The target is a type II toxin-antitoxin system MqsR family toxin from Pseudomonadota.

Target sequence: MVNEKWTPHTRLHVVKQLVLEGKVRTTGSALRYALAAGYREPVLQQMCDAILRLQPGDFYKSMTTLADHTIWQDVWHGHDGCMALYIKLTVIDDLLIVSYKEL

Starting nanobody, numbered sequentially along its chain: QVQLVETGGGLVQAGGSLRLSCAASGNIFNINVIGWYRQAPGKQRELVAAITSSGILYYADSVQGRFTISRDNAKNAVYLQMNSLTPEDTAVYFCNAKIIYRGSSNDRYDYWGQGTQVTVSS

Structure prediction before any mutation:
């Protein structure tokens, strides 16, 4: 069972602050996808730059994880140049890039 | 190793302006984010403004429109122009630099200045 909502669980301003404070990690799958999409070192910084360019209107939806309904994940539709991006983020303490892939 | 030295703090009346300077030296070519934090008595240190190596700017909501961060690459310096100051801006202001060395798994190093006191009287 997954709950959904159409407002960000973590305000974009807070997300960007976490990125700038260096409080950001990525999953292995998000990292592998970024590499396959042509990112090269420093890969995490390029992913973070795409997050820093997000605008409020880029928000898609929020949903809980299947395993824990207290953990929300926010989905953003961003861009890196011409590449449209699906970016799934969660915040527990640090920002975690859960998914990062081409739309 | 990065050394950061802040200058420009002081006492100013509400509505006034100050310009803080942060001079960076040492192994500065790998700085990914540089910016300003502040800490008021009894409060946690908070990020005020930052600039990334790619030129993206950030401002806390409480200072947006009043503060401007800028960089002078020739002098290896970062500035915080603070306008329309209020007593709520009273704090020790710290320059901070972050270095990110790895693309896939980041080892980050934080470097901090000693801080400069800003006091805004009502």
């Amino acid at each position: 069972m997954v709950n959904e909502k159409w407002t960000p669980h973590t305000r974009l301003h807070v997300v960007k602050q976490l990125v700038l404070e260096g409080k950001v990690r990525t999953t292995g799958s998000a990292l592998r996808y970024a590499l396959a999409a042509g990112y090269r070192e420093p890969v995490l910084q390029q992913m973070c730059d795409a997050i820093l360019r997000l605008q409020p209107g880029d928000f898609y939806k929020s949903m809980t994880t299947l395993a824990d309904h207290t953990i929300w994940q926010d989905v953003w539709h961003g861009h890196d140049g011409c590449m449209a991006l699906y970016i799934k983020l969660t915040v527990i303490d640090d920002l975690l890039i859960v998914s990062y892939k081409e739309l | 190793q990065v050394q950061l030295v802040e200058t420009g703090g002081g006492l100013v009346q509400a509505g006034g302006s100050l310009r803080l300077s942060c001079a960076a030296s040492g192994n500065i070519f790998n700085i990914n984010v540089i910016g300003w934090y502040r800490q008021a008595p009894g409060k946690q240190r908070e990020l005020v403004a930052a600039i990334t190596s790619s030129g993206i700017l950030y401002y806390a909501d409480s200072v947006q429109g009043r503060f401007t961060i800028s960089r002078d690459n020739a002098k290896n310096a970062v500035y915080l122009q603070m306008n329309s100051l209020t007593p709520e801006d009273t704090a020790v202001y710290f320059c901070n630099a972050k270095i990110i060395y790895r693309g896939s798994s980041n080892d980050r190093y934080d470097y901090w200045g000693q801080g400069t006191q800003v006091t805004v009287s009502s």

All structures and effects on binding described here were computed, and none was tested experimentally.

## Design 1: Y58K + N106Y

Y58K + N106Y brought a large predicted loss against the starting nanobody, which remained the current lead. In CDR2, Tyr58 had hydrogen-bonded to target His13 and rested against both His13 and Leu20, while Asn106 in CDR3 had no consistent contact. The variant could not be placed reliably. Losing the aromatic ring was a plausible cause, although the replacements were not separated.

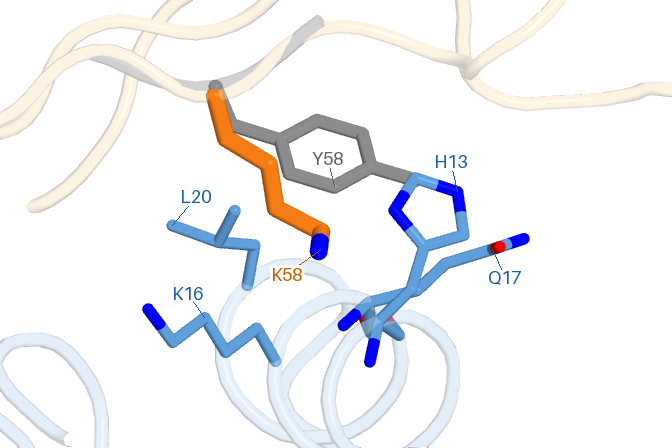
Y58K, laid onto the earlier pose near target His13, Lys16, Gln17 and Leu20, with the old side chain gray, the new one orange and target residues blue. Dashes in these pictures mark polar contacts in a single prediction; the text goes by what most predictions agree on, which may be fewer bonds.

## Design 2: I56T + S104R

I56T + S104R scored below the current lead. Ile56 in CDR2 had lain against the target's helical Asp49 and Leu52, whereas Ser104 in CDR3 had no regular partner. No dependable pose emerged. Threonine offers a leucine less nonpolar surface than isoleucine does, but the added arginine could also have been responsible.

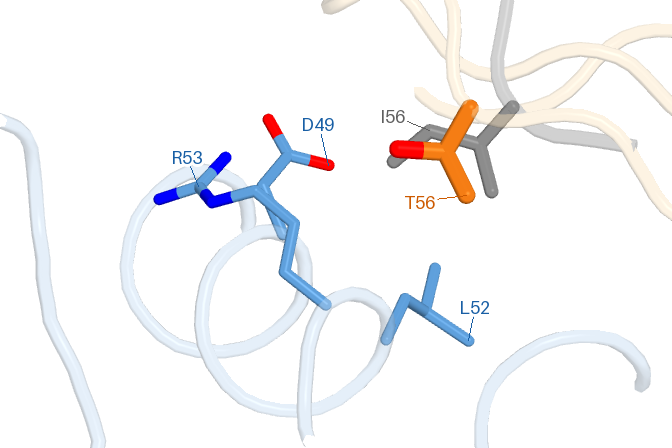
I56T beside target Asp49, Leu52 and Arg53.

## Design 3: Y58R

With Y58R alone, the modelled interface deteriorated sharply and the binding mode became uncertain. Arginine can donate hydrogen bonds, but its flexible, charged side chain was probably a poor substitute for a ring covering target His13 and Leu20.

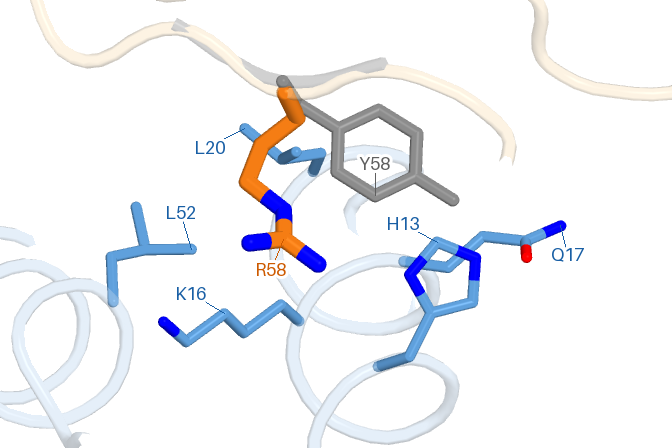
Y58R, laid onto the earlier pose, with target His13, Lys16, Gln17, Leu20 and Leu52.

## Design 4: V33F

V33F produced a predicted loss. Val33 in CDR1 had only grazed target Leu20, and the phenylalanine variant had no trustworthy orientation on the target. Extra hydrophobic bulk near a leucine was therefore not enough, though the contacts did not reveal why.

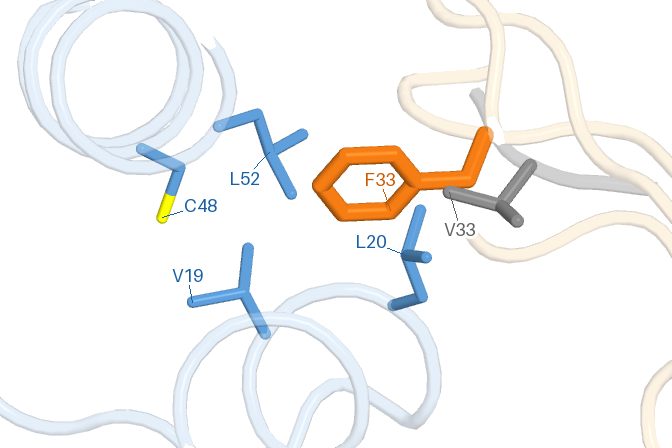
V33F near target Val19, Leu20, Cys48 and Leu52.

## Design 5: S53Y

The modelled interface deteriorated with S53Y. Ser53 in CDR2 had formed a hydrogen bond with target Gln45. Tyrosine also carries a hydroxyl, but on a much larger side chain that may not have fitted there; the variant's placement was too uncertain to confirm this.

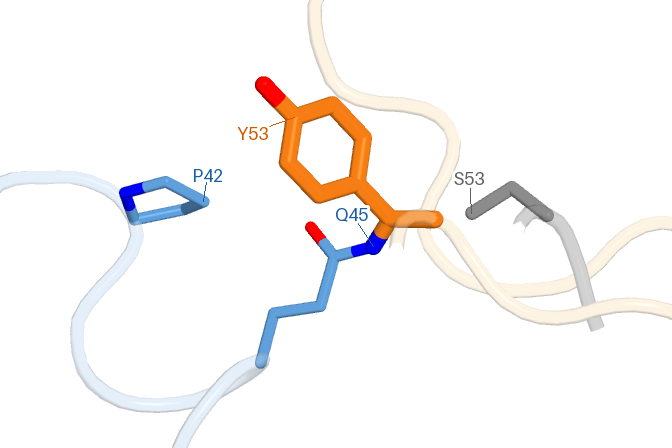
S53Y beside target Pro42 and Gln45.

## Design 6: V33M

V33M scored far below the current lead. Valine's light contact with target Leu20 gave way to an unresolved binding mode. Methionine is more adaptable than phenylalanine, yet neither hydrophobic extension helped, for reasons the contacts left open.

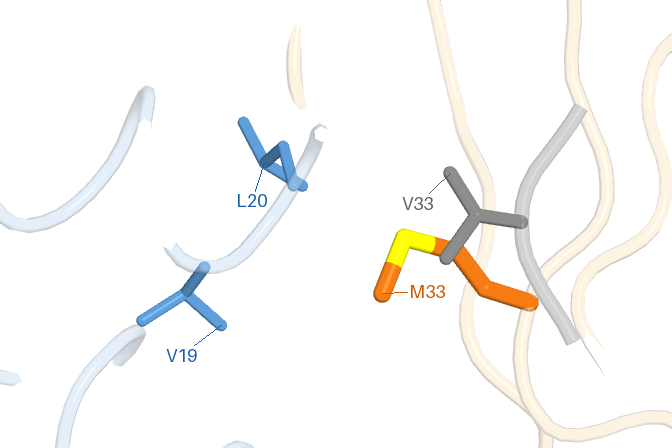
V33M near target Val19 and Leu20.

## Design 7: Y59N

Y59N left the modelled interface essentially unchanged and was not adopted. Neither tyrosine nor asparagine at this CDR2 position made lasting contact with the target, which probably explained why this ring, unlike its neighbor at 58, was dispensable.

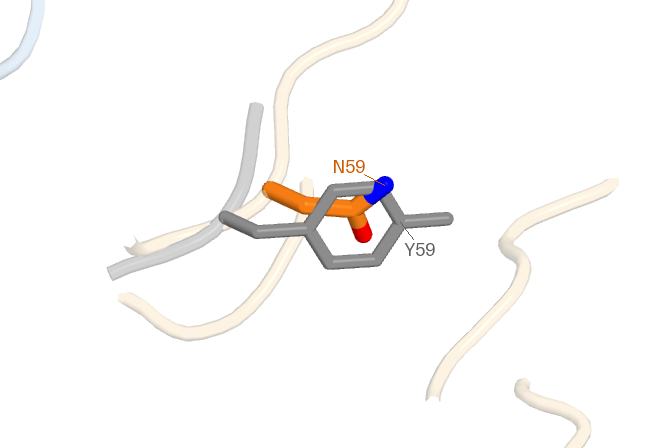
Y59N, with no target residue close enough to be drawn.

## Design 8: I56H

A predicted loss followed I56H. Isoleucine's contacts with target Asp49 and Leu52 had no clear successor, because the variant lacked a reliable pose. Together with the threonine design, this suggested that nonpolar contact with Leu52 mattered more than offering Asp49 a polar partner.

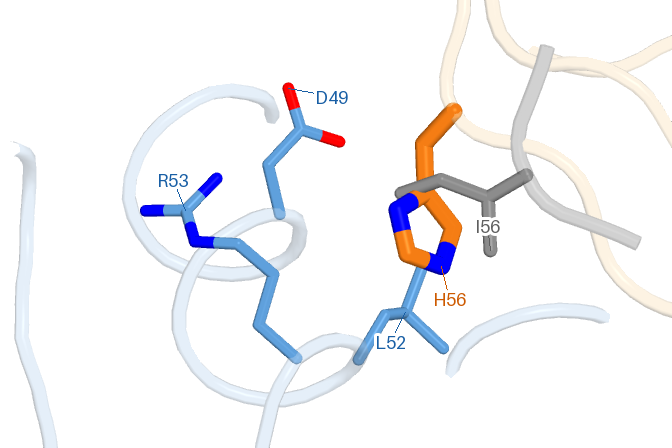
I56H beside target Asp49, Leu52 and Arg53.

## Design 9: V33H + R108L

V33H + R108L scored about level with the current lead and was set aside. His33 sat more fully against target Leu20 than valine had, so size alone could not explain the earlier losses at 33. In CDR3, Arg108 had hydrogen-bonded to the backbone of target Gly22 and Val24; leucine lacked those bonds and only brushed Gly22. Binder Ala50, Tyr58 and Arg102 gained contacts with target Leu20, Lys16 and Glu41, respectively. Gains and losses may have cancelled.

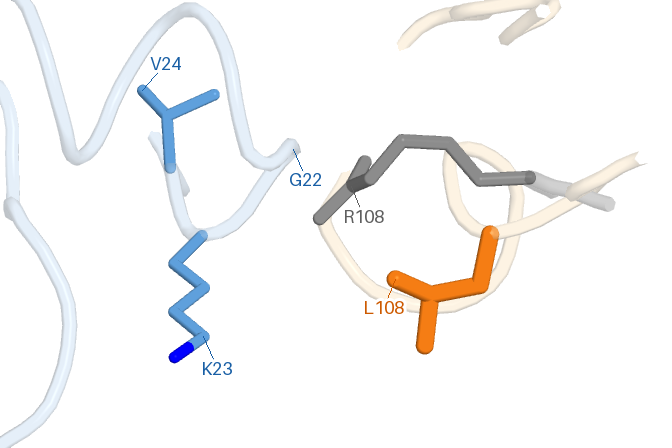
R108L near target Gly22, Lys23 and Val24.

## Design 10: S53A

S53A made no appreciable predicted difference and was not kept. Alanine gave up serine's hydrogen bond to target Gln45 and made no consistent contact in its place. That bond apparently contributed little, so the earlier trouble with tyrosine more likely came from bulk.

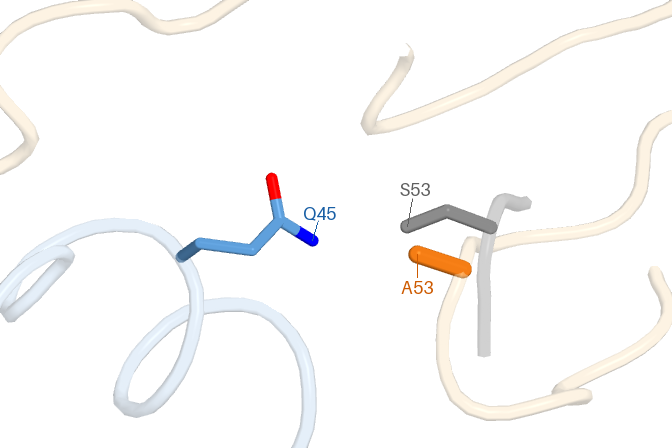
S53A beside target Gln45.

## Design 11: Y58D

Y58D caused a large predicted loss, with no credible pose. Aspartate is short and charged, poorly suited to covering target His13 and Leu20 as tyrosine had. Since both charges had fared badly here, the missing ring was the likeliest common cause.

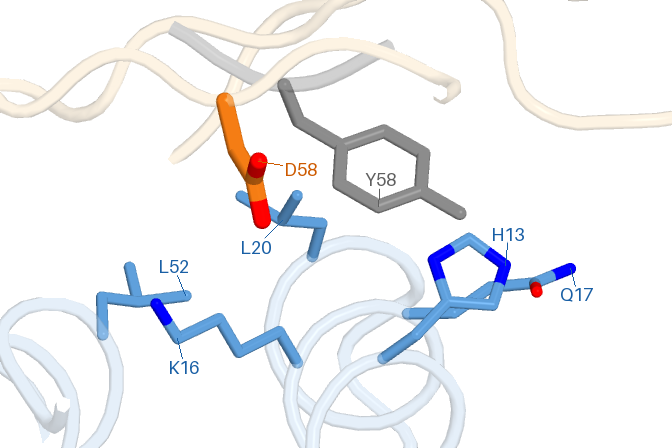
Y58D among target His13, Lys16, Gln17, Leu20 and Leu52.

## Design 12: N32Y

With N32Y, the modelled interface improved greatly, and this design became the current lead. Asn32 in CDR1 had touched and hydrogen-bonded to target Gln45. Tyrosine reached further along that helix, lying against Gln45 and Cys48 and hydrogen-bonding to both the backbone and side chain of Asp49. A broad ring with a polar tip seemed well matched to this mixed surface. The pose also shifted, bringing binder Ile100 against target Gly22 and binder Arg108 against target Lys23.

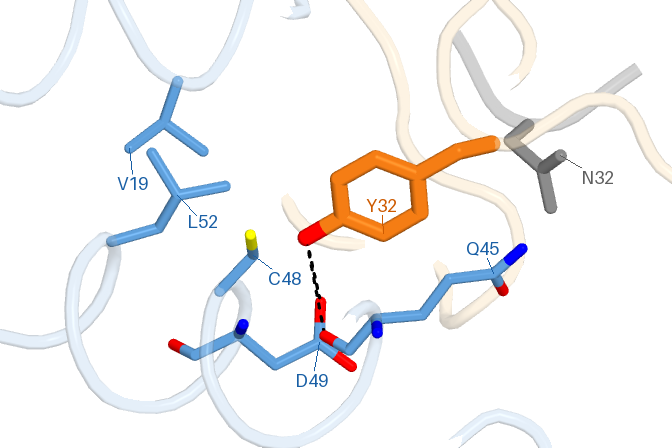
N32Y with target Val19, Gln45, Cys48, Asp49 and Leu52.

## Design 13: I100A + S104G

I100A + S104G, added to the Tyr32 design, delivered a large predicted gain and became the current lead. In CDR3, Ile100 had contacted target Gly22 and Leu44; after another shift in pose, Ala100 met the loop residue Pro42 instead. Gly104 lightly touched target Leu31, where serine had had no steady partner.

Binder Ala50 gained contact with target Leu20, and binder Tyr58 regained its packing and hydrogen bond with target His13. The bond from binder Ser53 to target Gln45 disappeared, as did the contact of binder Arg108 with target Lys23. Less bulk and more backbone freedom may have let CDR3 settle differently, but neither replacement could be credited alone.

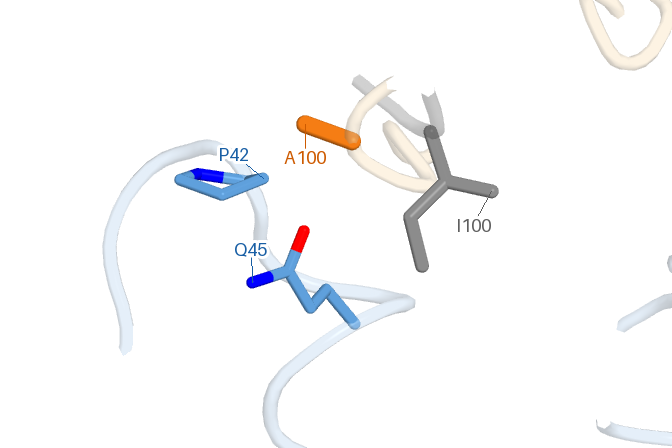
I100A near target Pro42 and Gln45, with the old binder laid onto the new pose.

## Design 14: A100P

A100P scored far below the current lead. Proline still contacted target Pro42, as alanine had, but the CDR1 contacts weakened. Binder Tyr32 lost its hydrogen bond to the backbone of target Gln45 and its packing on Asp49, and binder Val33 left target Leu20. Proline's constrained backbone may have altered CDR3 enough to disturb the wider fit.

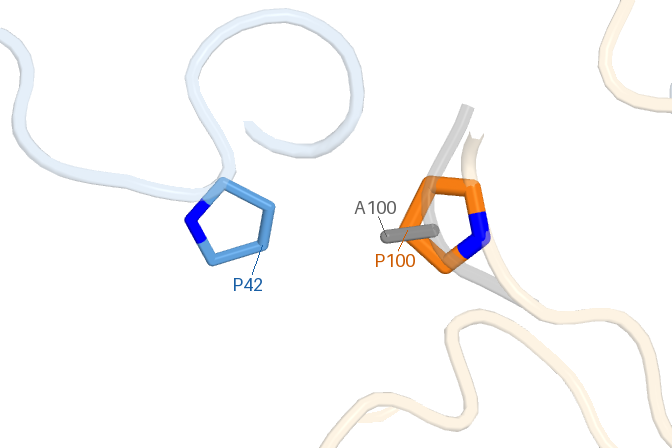
A100P beside target Pro42, with the old binder laid onto the new pose.

## Design 15: Y32N

The modelled interface deteriorated severely with Y32N, which restored the original residue. Tyrosine had spanned target Gln45, Cys48 and Asp49, with hydrogen bonds to the Gln45 backbone and to Asp49; asparagine merely touched Gln45. Binder Asp61 also lost its salt bridge with target Arg11, and binder Tyr101 its bonds to the backbone of target Val19 and Gly22. Tyr32 appeared to anchor the whole arrangement and was retained.

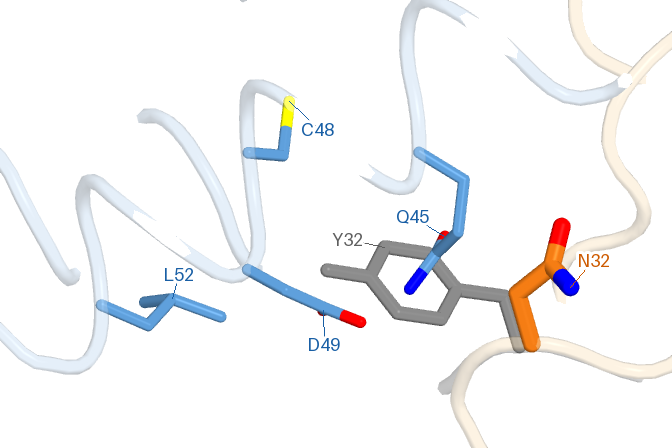
Y32N with target Gln45, Cys48, Asp49 and Leu52.

## Design 16: Y58W

Y58W yielded a predicted gain and became the current lead. Tyrosine had rested on target His13, Gln17 and Leu20, hydrogen-bonding to the first two. Tryptophan kept that packing, extended it to Lys16 and bonded to the His13 backbone instead. The backbone of binder Tyr59 gained a hydrogen bond to target His13, while binder Asp61 lost contact with it. Unlike the charged replacements, indole preserved and enlarged the aromatic face on this helix, which probably accounted for the gain.

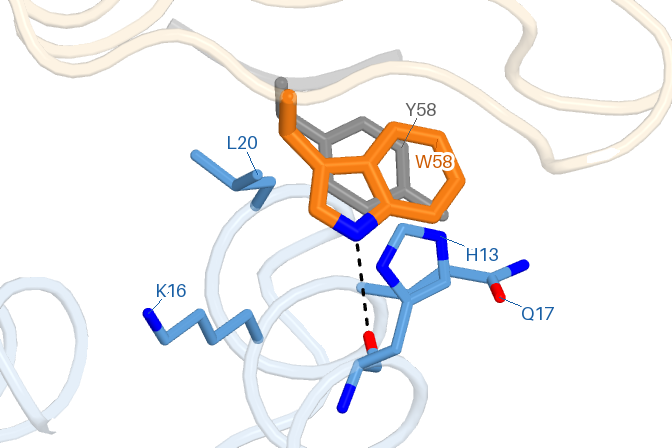
Y58W against target His13, Lys16, Gln17 and Leu20.

## Design 17: R108Q

R108Q scored on a par with the current lead and was not carried forward. Arginine's hydrogen bond to the backbone of target Val24 vanished, and glutamine found no stable partner. Binder Tyr101 lost its backbone bond to target Leu44. Possibly in compensation, binder Gly104 formed a backbone bond with target Thr26, and binder Asn106 touched target Gly22 and bonded to its backbone.

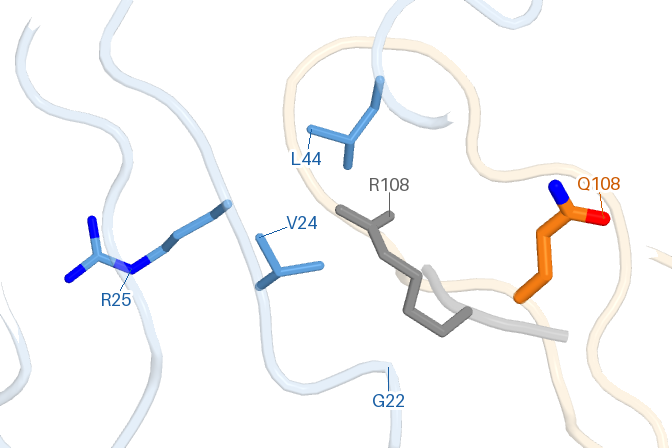
R108Q near target Gly22, Val24, Arg25 and Leu44.

## What the predictions favored

The best design overall was design 16, carrying N32Y + Y58W + I100A + S104G. It scored far above the starting nanobody, with a confidently modelled interface.

Its sequence: QVQLVETGGGLVQAGGSLRLSCAASGNIFNIYVIGWYRQAPGKQRELVAAITSSGILWYADSVQGRFTISRDNAKNAVYLQMNSLTPEDTAVYFCNAKIAYRGGSNDRYDYWGQGTQVTVSS

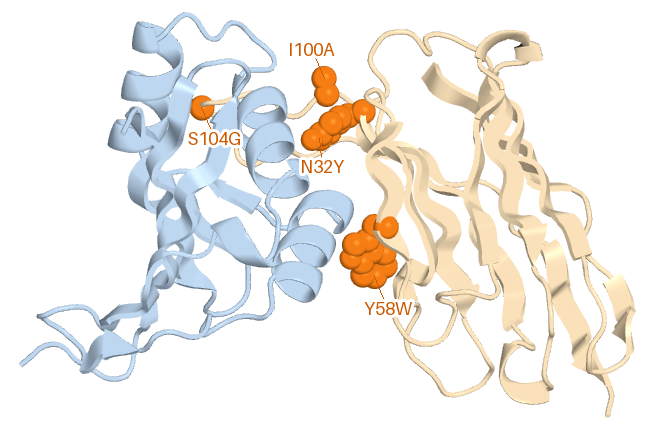
The final complex, with the target pale blue, the binder pale orange and side chains that differ from the start as orange spheres.

The predictions favored aromatic side chains on the target's helices: tyrosine at binder position 32 across Gln45, Cys48 and Asp49, and tryptophan at 58 across His13, Lys16, Gln17 and Leu20. Binder Tyr101, never replaced, lay against target Val19, Gly22, Val24, Leu44, Gln45 and Cys48 and made hydrogen bonds to the target backbone.

Around these, the models favored nonpolar Ile56 against target Leu52 and the small Ala100 and Gly104 as a pair in CDR3. Binder Val33, Ala50 and Lys98 surrounded target Leu20. Binder Asp61 paired with target Arg11, and binder Arg102 and Gly103 met target Glu41, though none of these three was varied. The side chains at binder 59 and 108 and the hydroxyl at 53 appeared dispensable where tested.

On these predictions, the binder residues to avoid were charged ones at 58, polar ones at 56, asparagine at 32, phenylalanine or methionine at 33, tyrosine at 53 and proline at 100.